Scientist: What surface does the binder cover on our target, the CheW-like domain-containing protein from a Candidatus Manganitrophaceae bacterium? We start from a 66-residue minibinder.

Target: MIFVTFSLNGIHYALDIVCVEEVIPLPEITPVENLPLSFRGMINLRGFSLPIMDLRTRLGLEPRPDALETDIIVIKMGQQLTGLIVDKVLEVCEINDEQRLPPPKVSDYIETPYITGVAQLGMAFVFIMQLDQILNLEKKKTFANLDFKMSER

Starting binder: MRIAIIRATAPDGRTRLYFHKVTSDSESEKAEIENRRLRILLEILAVRFERAIVRFGGRRVTFRFR

Colleague: It covers several strands, a short helical stretch and nearby loops, with both hydrophobic and charged side chains. Every structure and binding outcome here is computed, not measured. The starting design has no reliably predicted placement, so its residues have no known partners. Each variant is built on, and compared with, the best design so far, the template.

Scientist: Y18K replaces an aromatic residue on the binder's second strand with lysine. Predicted gain, loss or no change?

Colleague: Loss. The variant has no dependable placement either, so contacts cannot explain it.

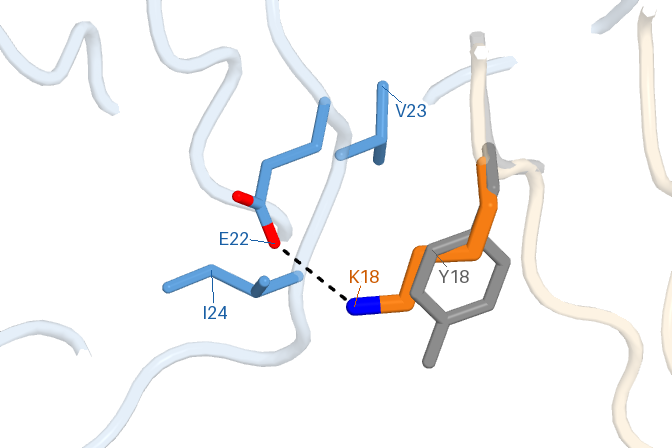
Y18K near target Glu22, Val23 and Ile24, with the old side chain overlaid in gray, the new one in orange and target residues in blue. Only one of the repeated predictions is pictured each time, with dashes for its possible hydrogen bonds; a bond that most other predictions lack is treated as absent in the text.

Scientist: Would the binder be expected to bind better or worse after K30R+I33R+L41K, all in its first helix?

Colleague: Worse, apparently. Trading two hydrophobic residues for positive ones may be costly, but the placement stays uncertain and no edit can be singled out.

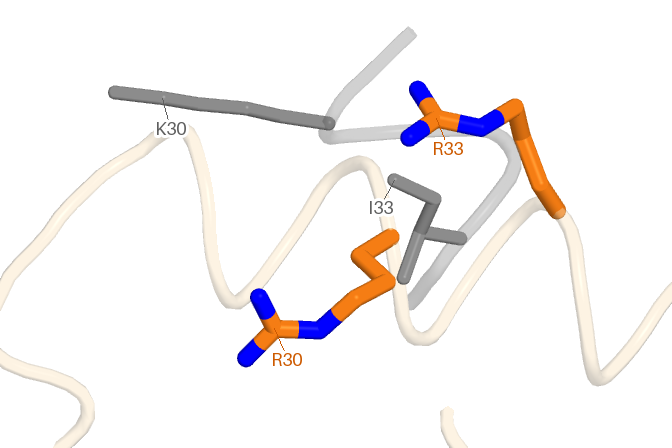
K30R and I33R, with no target residue close enough to draw.

Scientist: R37L+E43L+I44V removes two charges from that helix and shortens an isoleucine. Does predicted binding retain, exceed or fall short of the template's?

Colleague: It falls short. The more hydrophobic helix still finds no definite site.

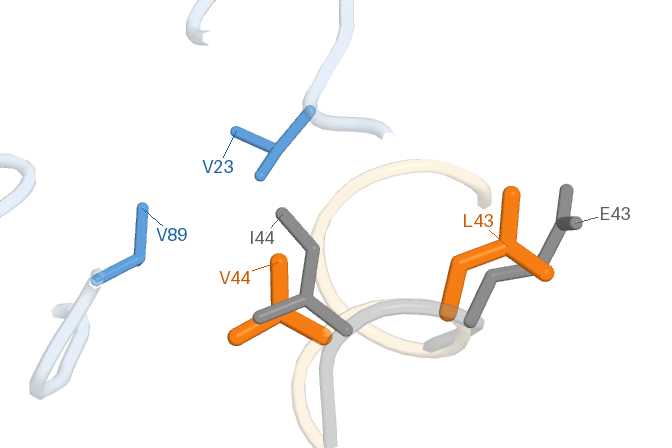
E43L and I44V near target Val89 and Val23.

Scientist: R48E reverses a charge late in the helix. How does it fare in the predictions?

Colleague: It fares worse. Acidic target residues could repel a glutamate, though without a trustworthy complex that is a guess.

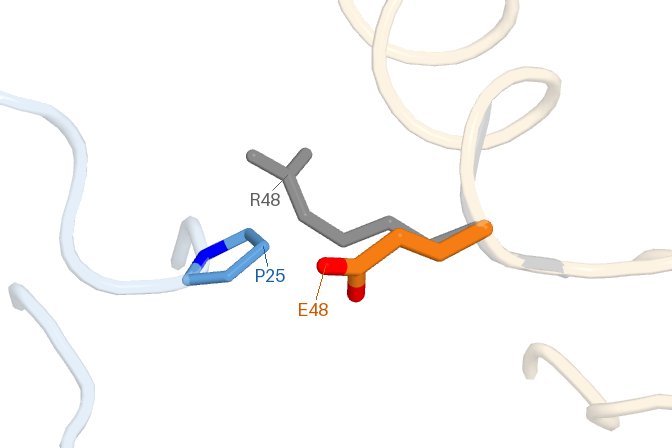
R48E near target Pro25.

Scientist: R36Y puts an aromatic ring in place of a mid-helix arginine. Computed gain, loss or no change?

Colleague: Loss. The binder remains unplaced, so the cause is unclear.

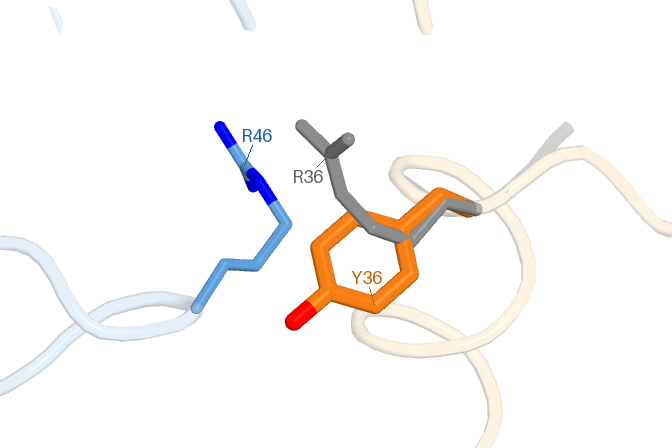
R36Y near target Arg46.

Scientist: Is binding predicted to be better or worse after I40V, one helical turn along?

Colleague: Neither, it should be similar. The edit removes just one carbon, the placement remains unresolved, and the template keeps Ile40.

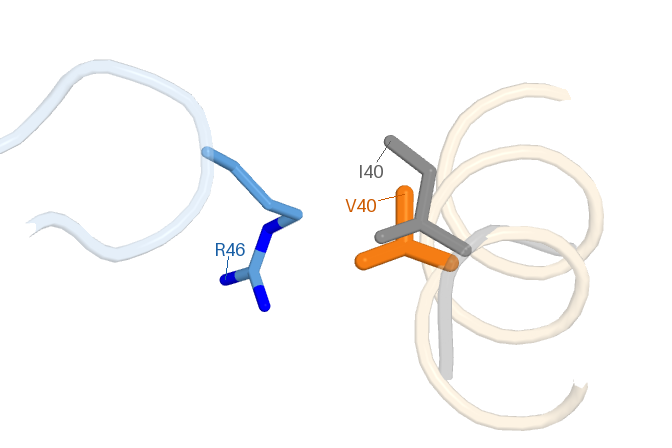
I40V near target Arg46.

Scientist: R36A cuts the arginine back to a methyl group. Does this variant match, exceed or trail the template's expected binding?

Colleague: It trails, again without a clear site. Alanine suits helices, so the loss may reflect something the arginine supplies.

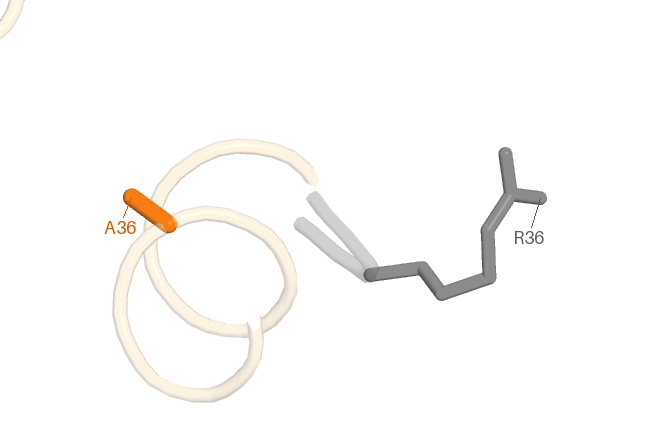
R36A, with no target residue close enough to draw.

Scientist: K30W puts a bulky ring early in the helix. How does that fare in the model?

Colleague: Worse. The added hydrophobic surface does not settle the binder anywhere, and there are no contacts to interpret.

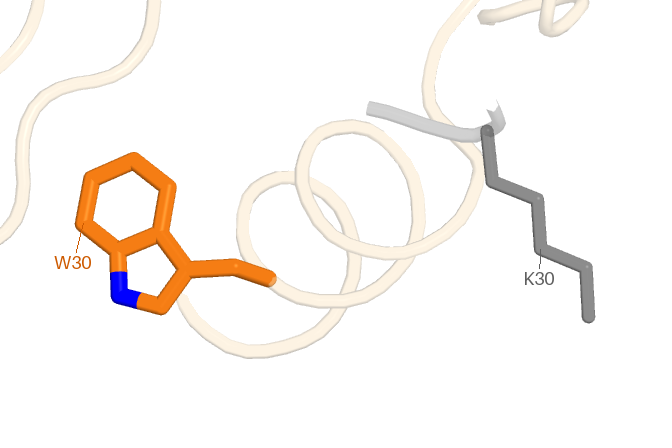
K30W, with no target residue near enough to show.

Scientist: R48K swaps one positive side chain for another, still with no known partner. Predicted gain, loss or no change?

Colleague: Gain, and the binder now has a well-defined placement. Its Lys48 hydrogen-bonds to the backbone of target Val18 and Val20, rests against Val18 and forms a salt bridge with Glu21. Lysine's compact charged tip may fit among those backbone oxygens better than arginine's broad one. This becomes the template.

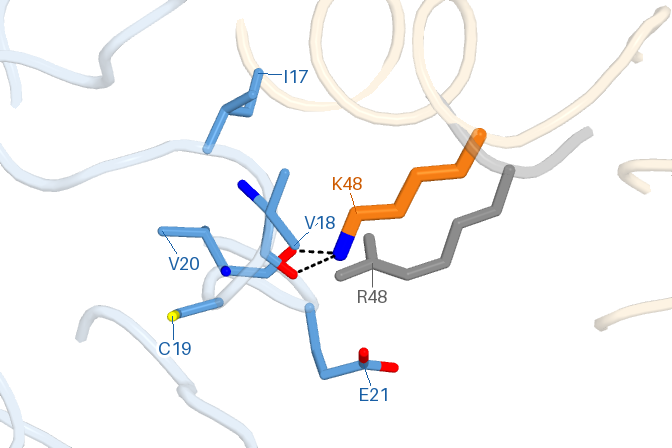
R48K beside target Ile17, Val18, Cys19, Val20 and Glu21.

Scientist: In this template, binder Tyr18 lies against target Glu22. Would modelled binding be better or worse after Y18K here?

Colleague: Worse, and the placement becomes uncertain. Lysine might seem a natural partner for glutamate, but the position apparently prefers tyrosine's flat ring or its hydroxyl.

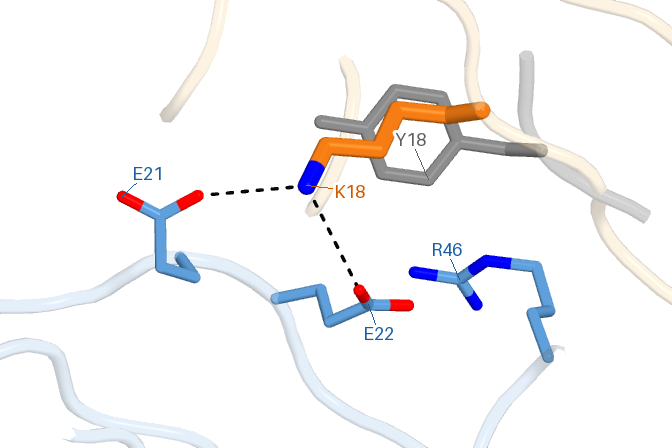
Y18K near target Glu21, Glu22 and Arg46.

Scientist: Binder Arg36 forms a salt bridge with target Asp71, hydrogen-bonds to the Val89 backbone and touches the like-charged Lys88. Does R36K retain, exceed or fall short of the template's predicted binding?

Colleague: It falls far short, with no reliable placement left. The charge is unchanged, so geometry probably matters: arginine's branched tip can reach an acid and a backbone oxygen together more readily than lysine's.

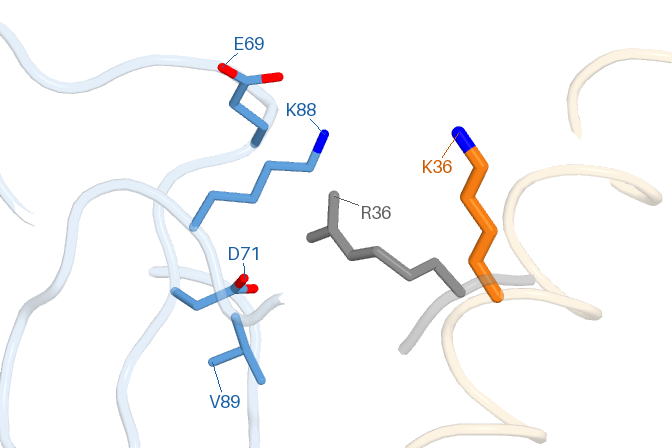
R36K overlaid on the template's pose, with target Glu69, Asp71, Lys88 and Val89.

Scientist: Binder Ile44 nestles against target Val4, Ile17 and Glu22. How is I44P expected to fare?

Colleague: Far worse, and the defined complex is lost. Proline lacks the backbone hydrogen a helix needs, so it probably distorts the helix while giving up isoleucine's hydrophobic fit.

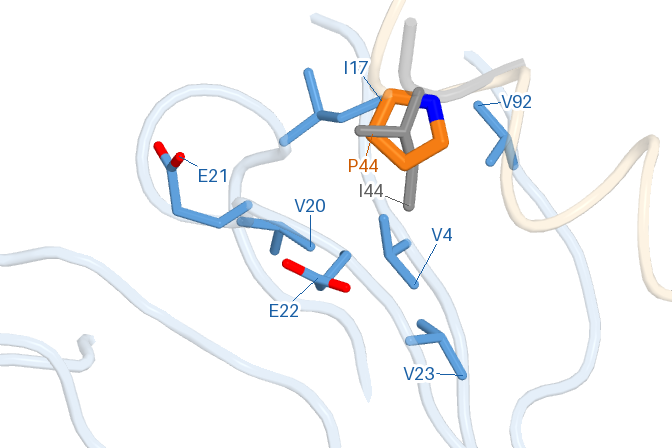
I44P overlaid on the template's pose, with target Val4, Ile17, Val20 and Glu22.

Scientist: Binder Leu17, on the second strand, only grazes target Arg46. Predicted gain, loss or no change from L17D?

Colleague: A large gain, and Asp17 is carried forward. It too only brushes Arg46, so direct contacts don't explain the result. A negative charge in the arginine's vicinity may help, as might removing an exposed leucine.

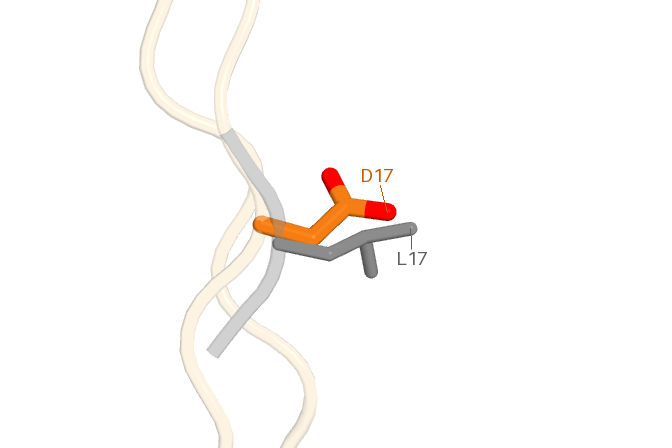
L17D, with no target residue close enough to draw.

Scientist: Binder Phe19 leans on target Arg46, while Leu38 in the helix and Ile53 on the third strand have no consistent target partner. Is predicted binding better or worse after F19E+L38F+I53T?

Colleague: Better, and all three edits join the template. Glu19 still touches Arg46, and binder Asp17 gains a backbone hydrogen bond with it. Positions 38 and 53 stay off the interface. Another acid near the arginine is plausibly helpful, but the credit cannot be divided.

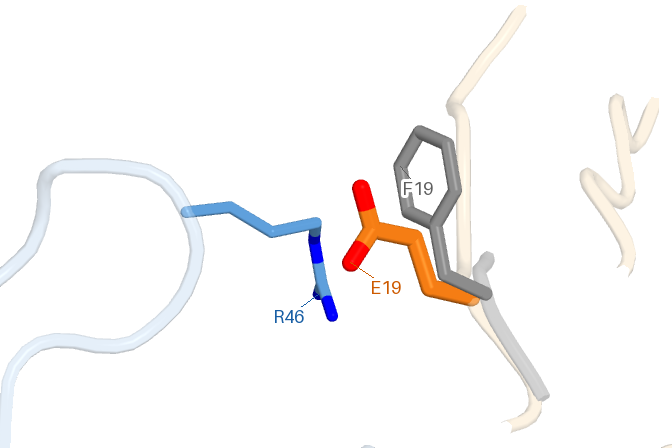
F19E beside target Arg46.

Scientist: Now binder Glu19 touches Arg46, Arg36 engages Asp71, Lys88 and Val89, and Glu43 meets Val92. Does E19Y+R36Y+E43Q keep, exceed or fall short of the template's computed binding?

Colleague: It falls far short. Tyr19 and Gln43 keep the same partners. Tyr36 lies against Lys88 and Val89 and hydrogen-bonds to the Val89 and Leu90 backbone, but the Asp71 salt bridge is gone. Elsewhere, binder Glu29 and Ile40 pick up Leu68 and Glu91, while Tyr18 loses a hydrogen bond to Glu21 and Ile44 loses touch with Val20. The missing salt bridge is a likely contributor, though these edits are not separated.

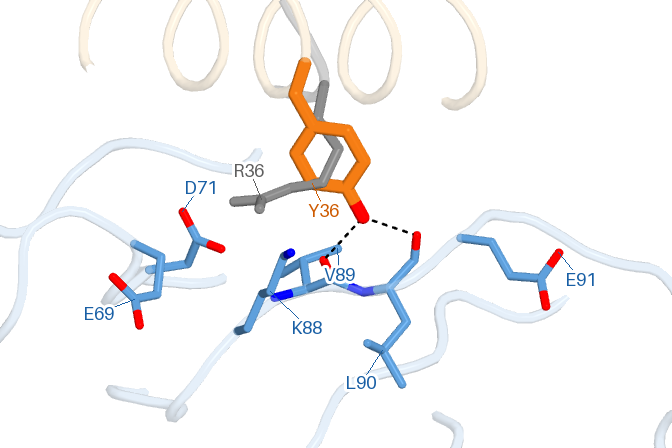
R36Y among target Asp71, Lys88, Val89 and Leu90.

Scientist: In the current template, binder Lys48 hydrogen-bonds to the target's Val20 backbone. How does K48F fare in the predictions?

Colleague: Far worse, with no dependable placement. Phenylalanine's ring cannot donate that bond, which suggests the site needs a polar tip despite the valines around it.

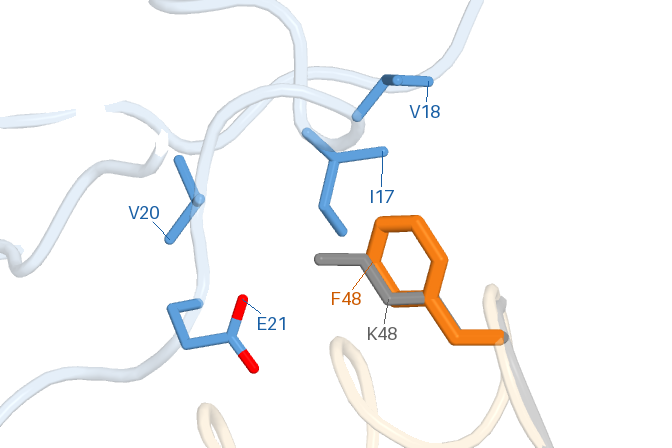
K48F overlaid on the template's pose, with target Ile17, Val18, Val20 and Glu21.

Scientist: Binder Leu41 touches target Glu22, Glu43 touches Val92, and Lys48 bonds to Val20. Expected gain, loss or no change from L41S+E43R+K48I?

Colleague: A large loss, and again the binder cannot be placed reliably. Isoleucine, like phenylalanine, removes the hydrogen bond at 48. That may be enough, although the smaller Ser41 and the charge reversal at 43 could contribute.

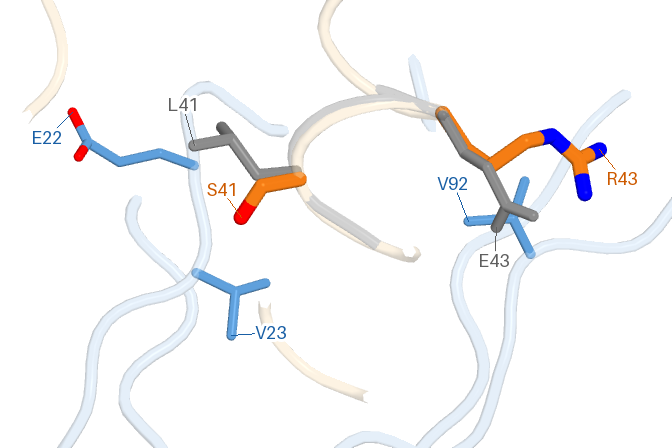
L41S and E43R near target Glu22, Val23 and Val92.

Scientist: Binder Tyr18 hydrogen-bonds to target Glu21 and lies against Glu22, Lys30 touches Leu68, and Glu43 touches Val92. Would modelled binding be better or worse after Y18F+K30E+E43S?

Colleague: Much worse. Phe18 and Glu30 make no lasting target contact, while Ser43 now meets Glu22 and hydrogen-bonds to the Val23 backbone. Binder Asp17 loses its bond with Arg46, Leu41 leaves Glu22, and Arg16 moves away from the like-charged Lys76. The binder seems to shift, perhaps because it lacks the tyrosine hydroxyl or because Glu30 brings an acid toward target Glu69.

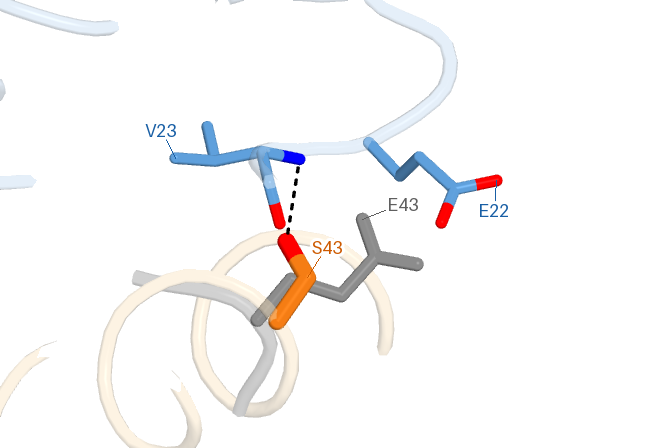
E43S near target Glu22 and Val23, with the old binder overlaid on the new pose.

Scientist: Binder Ile44 sits against target Val4, Ile17, Val20 and Glu22. Does I44M retain, exceed or fall short of the template's predicted binding?

Colleague: It falls far short. Met44 keeps three of those partners but loses Val4. Binder Glu43 gains a bond to the Val92 backbone and Lys48 touches Ile17, but the Asp17 and Tyr18 hydrogen bonds disappear, and Arg16 trades proximity to Lys76 for the equally positive Arg46. Flexible, unbranched methionine probably seats the helix differently, disturbing the strand's contacts as well.

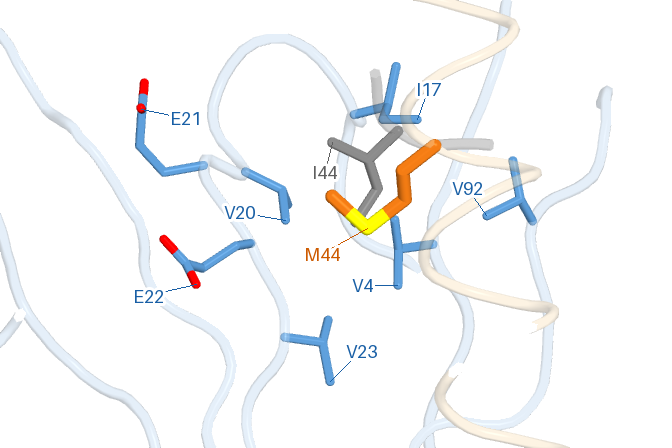
I44M among target Val4, Ile17, Val20 and Glu22.

Scientist: Which design comes out best overall?

Colleague: The one carrying L17D+F19E+L38F+K48 from the R48K edit, together with I53T. Its modelled interface is confident, and it is predicted to bind far better than the start.

Final binder: MRIAIIRATAPDGRTRDYEHKVTSDSESEKAEIENRRFRILLEILAVKFERATVRFGGRRVTFRFR

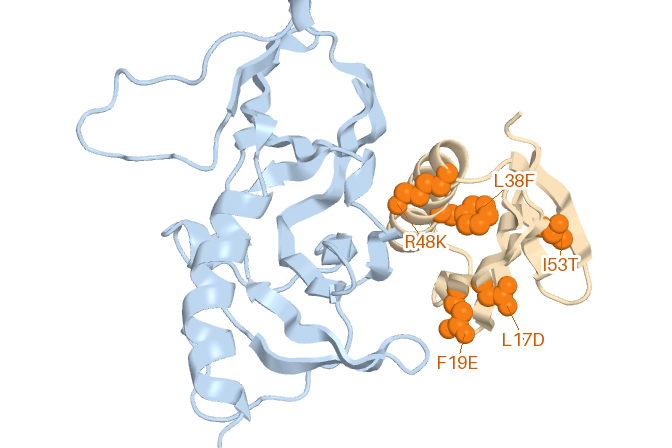
The final complex, with the target pale blue, the binder pale orange and side chains that differ from the start as orange spheres.

Scientist: So what does this target want from a binder?

Colleague: The predictions favor a helix with a hydrophobic middle and specific positive side chains on either side. Binder position 44 prefers branched isoleucine against target Val4, Ile17 and Val20. Position 48 prefers lysine, bonding to the Val20 backbone, and position 36 prefers arginine, linking Asp71 with the Val89 backbone. Binder Arg37 also pairs with Asp71, while Ile33, Ile40, Leu41 and Val47 add packing, though their individual importance is less clear.

On the binder's second strand, the predictions favor Tyr18 against target Glu21 and Glu22, where Arg16 adds a salt bridge to Glu21. They also favor aspartate at 17 near target Arg46, and possibly glutamate at 19.

They disfavor proline or methionine at 44, acidic or hydrophobic residues at 48, and lysine at 18. Even exchanging arginine and lysine at 36 or 48 is disfavored, so matching charge alone appears insufficient.